# Side-chain recognition between a nanobody and an isochorismatase

The target is isochorismatase from an Acidimicrobiaceae bacterium.

Target sequence: MFISIDPETKTASIQEPEVLTAFHIESPEHNEDAVASIIGNGAEAAEDAHVWVSIEWITRNVEGEVSSNWREDFSGMVQYATSKGWVNESETHLKAHIKVD

Starting nanobody, numbered sequentially along the chain: EVQLVESGGGLVQPGRSLTLSCAASGFTVSDYTMGWYRQAPGKQRELVAAIVGDIITSADSVKGRFTISRDNAKNSIYLQMNSLRPEDTALYYCAAWGLVGSGEDDYWGQGTQVTVSS

Co-folded model of the target and the binder:
Amino acid sequence: MFISIDPETKTASIQEPEVLTAFHIESPEHNEDAVASIIGNGAEAAEDAHVWVSIEWITRNVEGEVSSNWREDFSGMVQYATSKGWVNESETHLKAHIKVD
Amino acid sequence: EVQLVESGGGLVQPGRSLTLSCAASGFTVSDYTMGWYRQAPGKQRELVAAIVGDIITSADSVKGRFTISRDNAKNSIYLQMNSLRPEDTALYYCAAWGLVGSGEDDYWGQGTQVTVSS
């Protein structure tokens, strides 16, 4: 699953939501603050080309596009990410790296 | 130094089984997404299967035939390949990447050849 950024239209879309073995941002824009601003919905810049992405935003954005078991699988991914420190303390945001190109 | 070393490739007849192994050193496999890619001659490299935590993803072309697994004690992953077909002929690579991490830590093995032929 990845977030695709279009800086010209200032839009963010979730791609490959059923692939839960990767989570990153694909963007020609690499500035964390700019990317977080385009995503919106409480997204926040993080250090070293990362962005904190709202878990609620992810689940709303994929609604109607995923299989019935997706929520259980995604919850398992978030639990794994929590154990590695990739979820914030309040458990509302998931960390994503901005990939070049 | 990070290394991924694949083994278990070879020549097999259609309908047979093969197990690929990948031993990792220089990092802990449970801290990464681990996966198998393959590249057939004249084709793009494709993801075959990946594992992170308890989550597994597989390509549609191998679902029900190939199973990825991880052994944390041996710091290794495996690909159990059943009901092999000629179209599974490819160079198979072990790979590791951060699920949500820095993104600079994509590691690749040298590959092991699998040839399915009568």

All structures and effects on binding described here are computed predictions, not measurements.

1. Against the target, the V100I variant is predicted to perform better than the starting nanobody, and it becomes the working design. In the binder's CDR3 loop, isoleucine rests against target W86 and K95 as valine does, and its extra carbon may fill that space better. Binder I100 and G101 also gain backbone hydrogen bonds to target H97, while binder S30 loses one to target Y80.

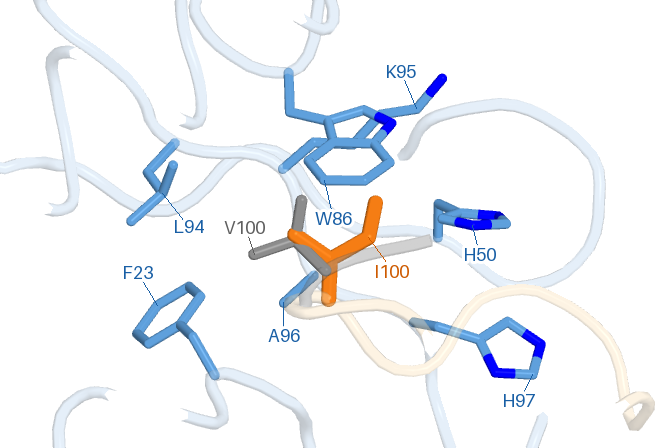
V100I near target W86, K95 and H97, with the old side chain gray, the new one orange and target residues blue. These views use one predicted model apiece and draw its polar contacts as dashes; the text goes by what most predictions agree on, which may be fewer bonds.

2. The substitution I55L, in CDR2, matches the working design in predicted binding and is not kept. Isoleucine touches target L20, G76 and M77, whereas leucine lies against D73 and M77 of the target helix. This surface seems to accept either branching pattern.

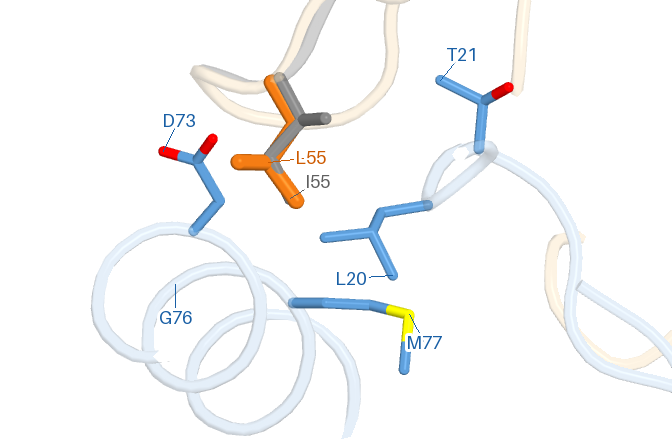
I55L beside target L20, D73, G76 and M77.

3. The W97Y variant is expected to bind more tightly than the working design and replaces it. In CDR3, tryptophan donates a hydrogen bond to the backbone of target T21, while tyrosine only grazes T21 and A22. Farther along the loop, however, binder S102 gains contact with target H50 and H97, so the smaller ring may let CDR3 settle more favorably.

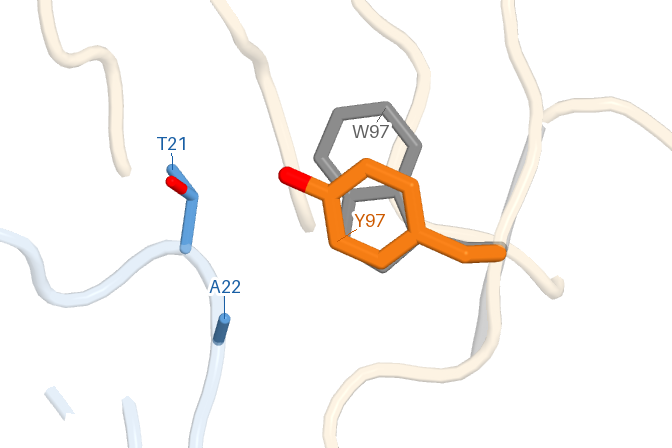
W97Y beside target T21 and A22.

4. I55L, now in the presence of binder Y97, has a neutral influence on predicted binding, and isoleucine stays. Contacts with target L20, D73 and G76 give way to contacts with D73 and M77, again an apparently even exchange.

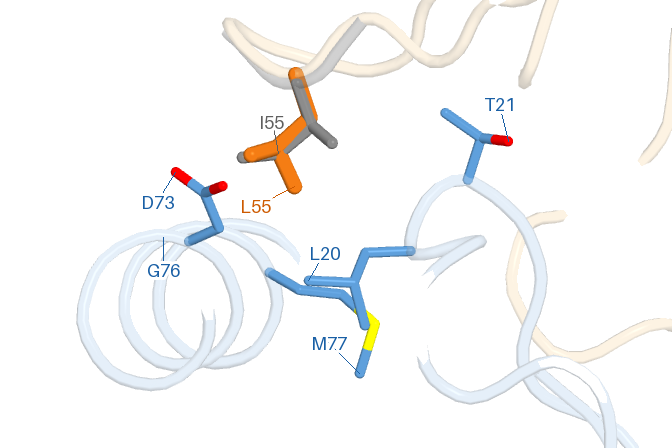
I55L among target L20, T21, D73, G76 and M77.

5. The variant carrying D31P and L99Y is predicted to perform far worse than the working design and is dropped. In CDR1, D31 forms a salt bridge with target K84 and a backbone hydrogen bond to target Y80. In CDR3, L99 nestles among target T21, A22, M77, Y80 and W86 and pairs its backbone with that of target F23. The variant cannot be placed reliably on the target. Proline removes the charge and tyrosine may overfill the pocket, but their effects cannot be separated.

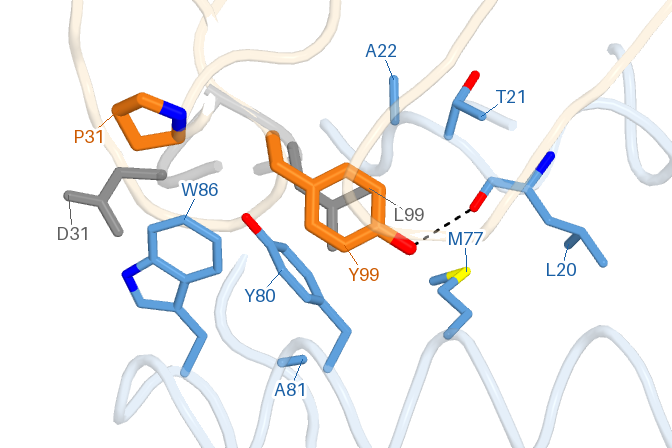
L99Y and D31P with target T21, A22, M77, Y80 and W86.

6. The pair Y32F and T57P falls far short of the working design in predicted binding and is discarded. Before the change, Y32 in CDR1 only brushes target Y80, and T57 in CDR2 leans on target T21. Afterward, no dependable binding mode emerges. Proline may distort the binder's backbone, though the lost tyrosine hydroxyl could also matter.

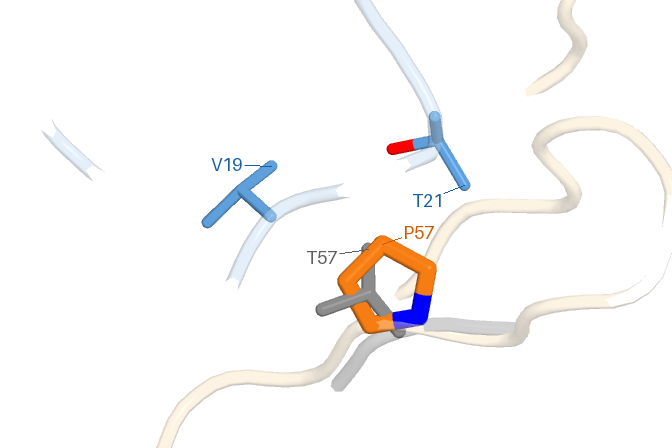
T57P near target V19 and T21, with the variant laid onto the earlier design's pose.

7. The I100T variant is expected to bind less tightly than the working design, so I100 remains. Threonine preserves the contacts with target W86 and K95 and the backbone bond to H97. Elsewhere, binder D31 loses its bond to target Y80, and binder I55 and S102 lose touch with target D73 and H97, respectively. Since isoleucine also surpasses valine, the site appears to reward nonpolar bulk.

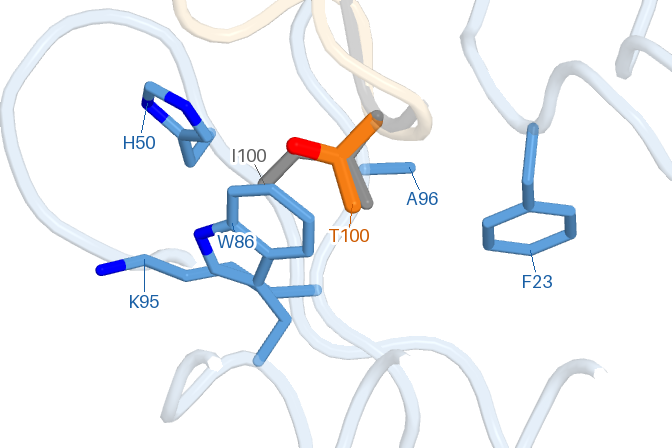
I100T beside target W86 and K95.

8. Together, I51Q and I55R in CDR2 strongly disfavor predicted binding, and neither is retained. Binder I51 scarcely reaches target T21, while I55 lies against target L20, D73 and G76. Although arginine could in principle pair with D73, the variant has no trustworthy placement. Lost nonpolar packing at position 55 or disturbed support for the loop at position 51 could be responsible.

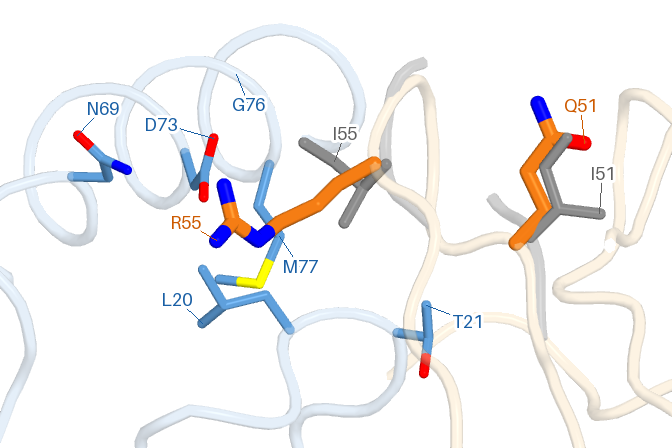
I55R and I51Q near target L20, T21, D73 and G76, with the variant overlaid on the earlier design's pose.

9. Against the target, the S102I variant is predicted to perform worse than the working design and is set aside. This CDR3 serine sits against target H50 and H97, whereas isoleucine contacts target W86 instead. The larger side chain may not fit beside the two histidines.

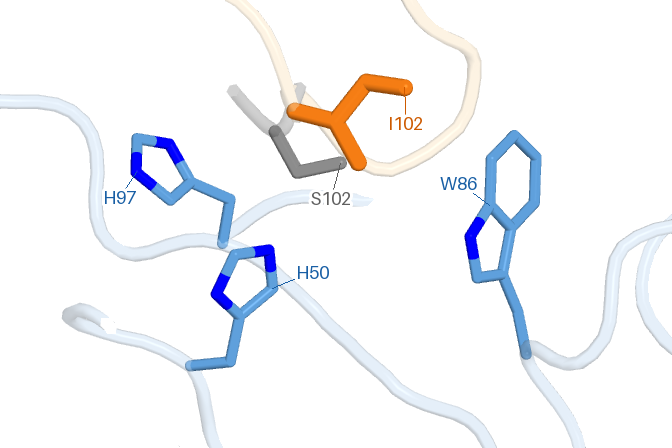
S102I with target H50, W86 and H97.

10. The substitution I55Q underperforms the working design in predicted binding and is not adopted. Glutamine keeps contact with target L20 and D73, trades G76 for M77, and adds a hydrogen bond to the D73 backbone. That bond may not repay the cost of taking an amide out of water.

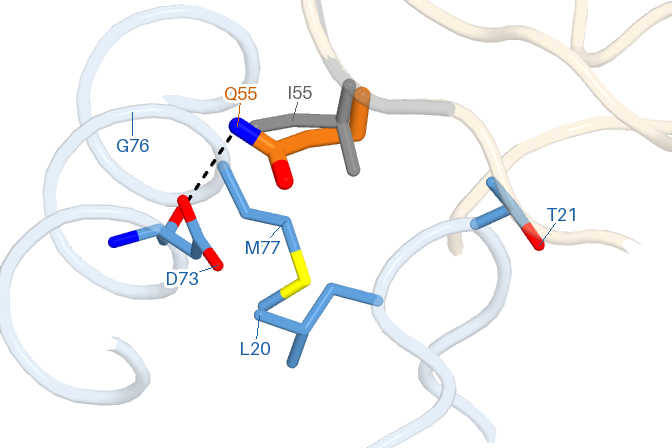
I55Q beside target L20, D73, G76 and M77.

11. The D106Y variant is expected to bind about as well as the working design, which stays unchanged. The CDR3 aspartate forms a salt bridge with target K99, which tyrosine merely skims. This suggests that the ion pair contributes little, as is common for charges exposed to water.

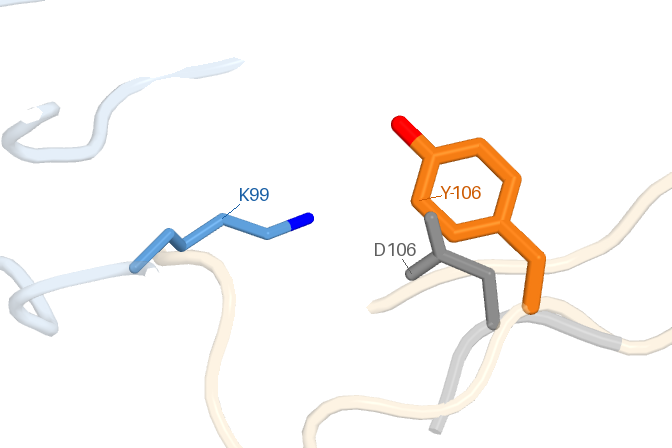
D106Y beside target K99.

12. T33V in CDR1 favors predicted binding and enters the working design. Valine, similar in shape to threonine, stays against target T21 but gives up the hydrogen bond to its backbone. Binder Y97 now bonds to that backbone instead. The gain may come from making the contact nonpolar while a neighbor satisfies the target's polar group.

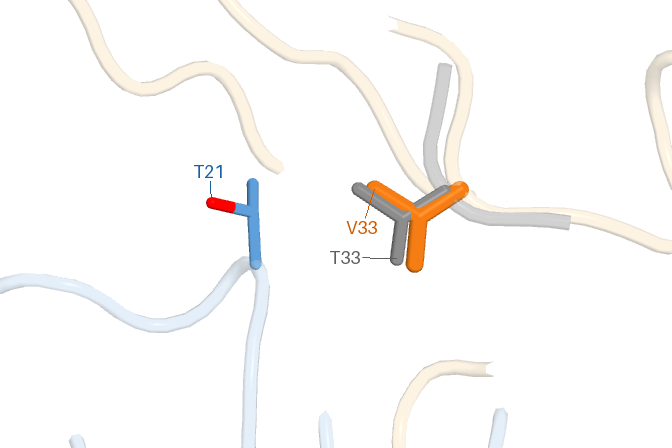
T33V beside target T21.

13. The variant combining I55L and G98P is predicted to perform better than the working design, and both substitutions are carried forward. Position 55 shifts from target L20 and D73 to D73 and M77. In CDR3, proline meets target W86, where glycine has no steady contact. Binder S30 and Y32 gain backbone hydrogen bonds to target Y80, and a backbone bond to target H97 passes from binder G101 to S102. The earlier neutrality of I55L points toward proline, which may stiffen the loop, but no variant tests G98P alone.

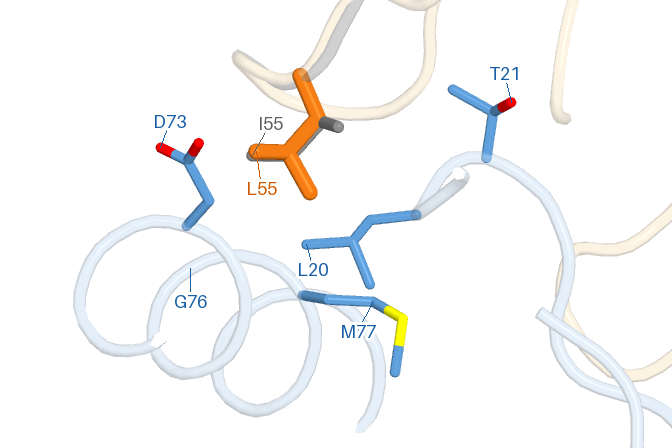
I55L with target L20, D73 and M77.

14. The substitution V52T, in CDR2, trails the working design in predicted binding and is rejected. Valine touches both target T21 and Y80. Threonine keeps the first contact and replaces the second with a hydrogen bond, while binder L99 gains contact with target W86. Nonpolar packing against Y80 appears to be worth more here than a polar bond to it.

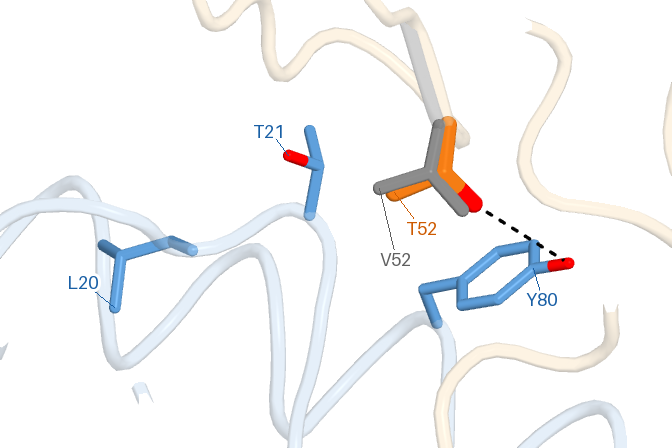
V52T near target L20, T21 and Y80.

15. The variant with V33I and S102G is expected to bind far less tightly than the working design and is abandoned. Binder V33 rests on target T21, and the S102 backbone bonds to target H97, but the variant's position is too uncertain to assign contacts. Isoleucine may crowd T21, glycine may loosen CDR3, or both.

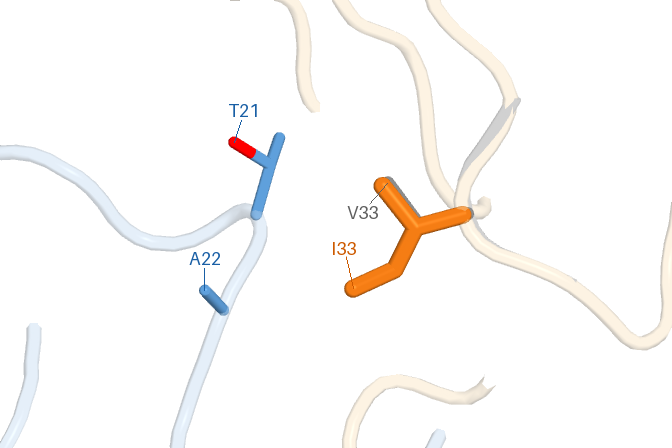
V33I near target T21 and A22, with the variant superimposed on the earlier design's pose.

16. Y32F and V52N together strongly disfavor predicted binding and are not kept. In the working design, the Y32 backbone bonds to target Y80, and V52 contacts target T21 and Y80. The variant yields no reliable complex. A penalty for polarity at position 52 would agree with V52T, but Y32F also appears in an earlier pair that fares as poorly, so the cause remains open.

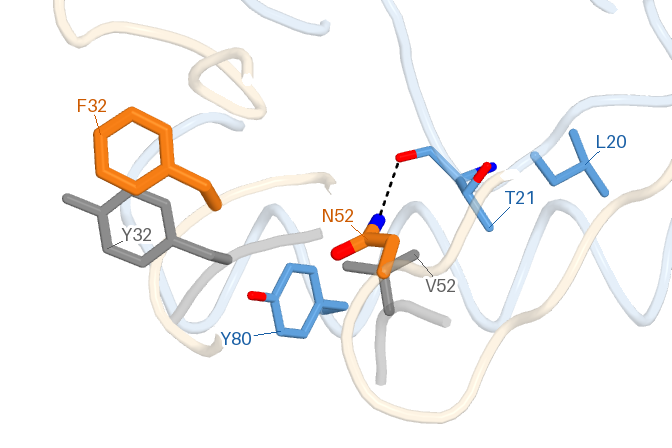
V52N and Y32F with target L20, T21 and Y80.

17. Against the target, the D31E variant is predicted to perform worse than the working design, so aspartate stays. Glutamate preserves the salt bridge with target K84, but the backbone hydrogen bonds from binder positions 30, 31 and 32 to target Y80 disappear. Accommodating the longer side chain probably displaces CDR1.

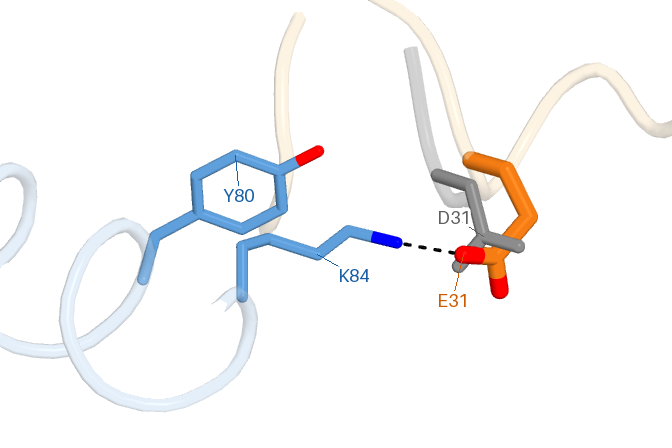
D31E beside target Y80 and K84.

The best design overall is variant 13, which carries T33V, I55L, W97Y, G98P and V100I. It is predicted to bind far better than the starting nanobody, and its interface is modelled with confidence.

Final sequence: EVQLVESGGGLVQPGRSLTLSCAASGFTVSDYVMGWYRQAPGKQRELVAAIVGDLITSADSVKGRFTISRDNAKNSIYLQMNSLRPEDTALYYCAAYPLIGSGEDDYWGQGTQVTVSS

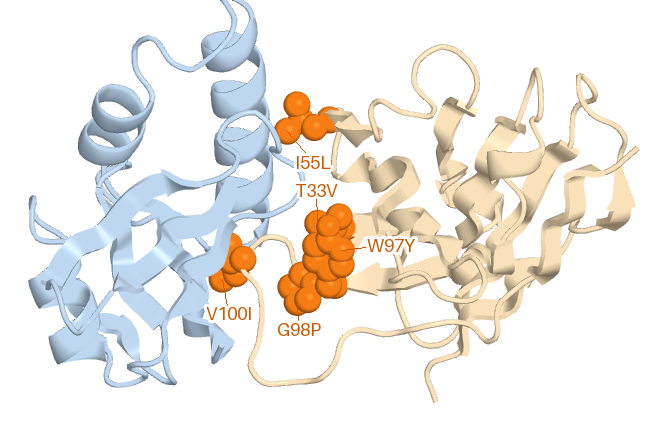
The final complex, with the target pale blue, the binder pale orange and side chains that differ from the start as orange spheres.

For this target, the predictions favor a CDR3 that combines nonpolar side chains with backbone hydrogen bonds. Binder L99 sits among target T21, A22, M77 and Y80 and pairs with the F23 backbone. Binder P98 and I100 meet target W86, and the backbone at positions 100, 102 and 103 engages target H97. Isoleucine is preferred to valine or threonine at 100, serine to isoleucine at 102, and tyrosine to tryptophan at 97, while the charge at 106 appears dispensable.

Around target T21, they favor compact side chains, with valine at binder positions 33 and 52 alongside A50 and T57. Position 55 accepts leucine or isoleucine against the target helix. Aspartate at 31 reaches target K84 while leaving the CDR1 backbone bonded to target Y80. The predictions argue against lengthening that acid and against polar replacements at 52, 55 and 100, even where these add a hydrogen bond. Proline at 31 or 57 and tyrosine at 99 also warrant caution, although that evidence comes only from paired substitutions.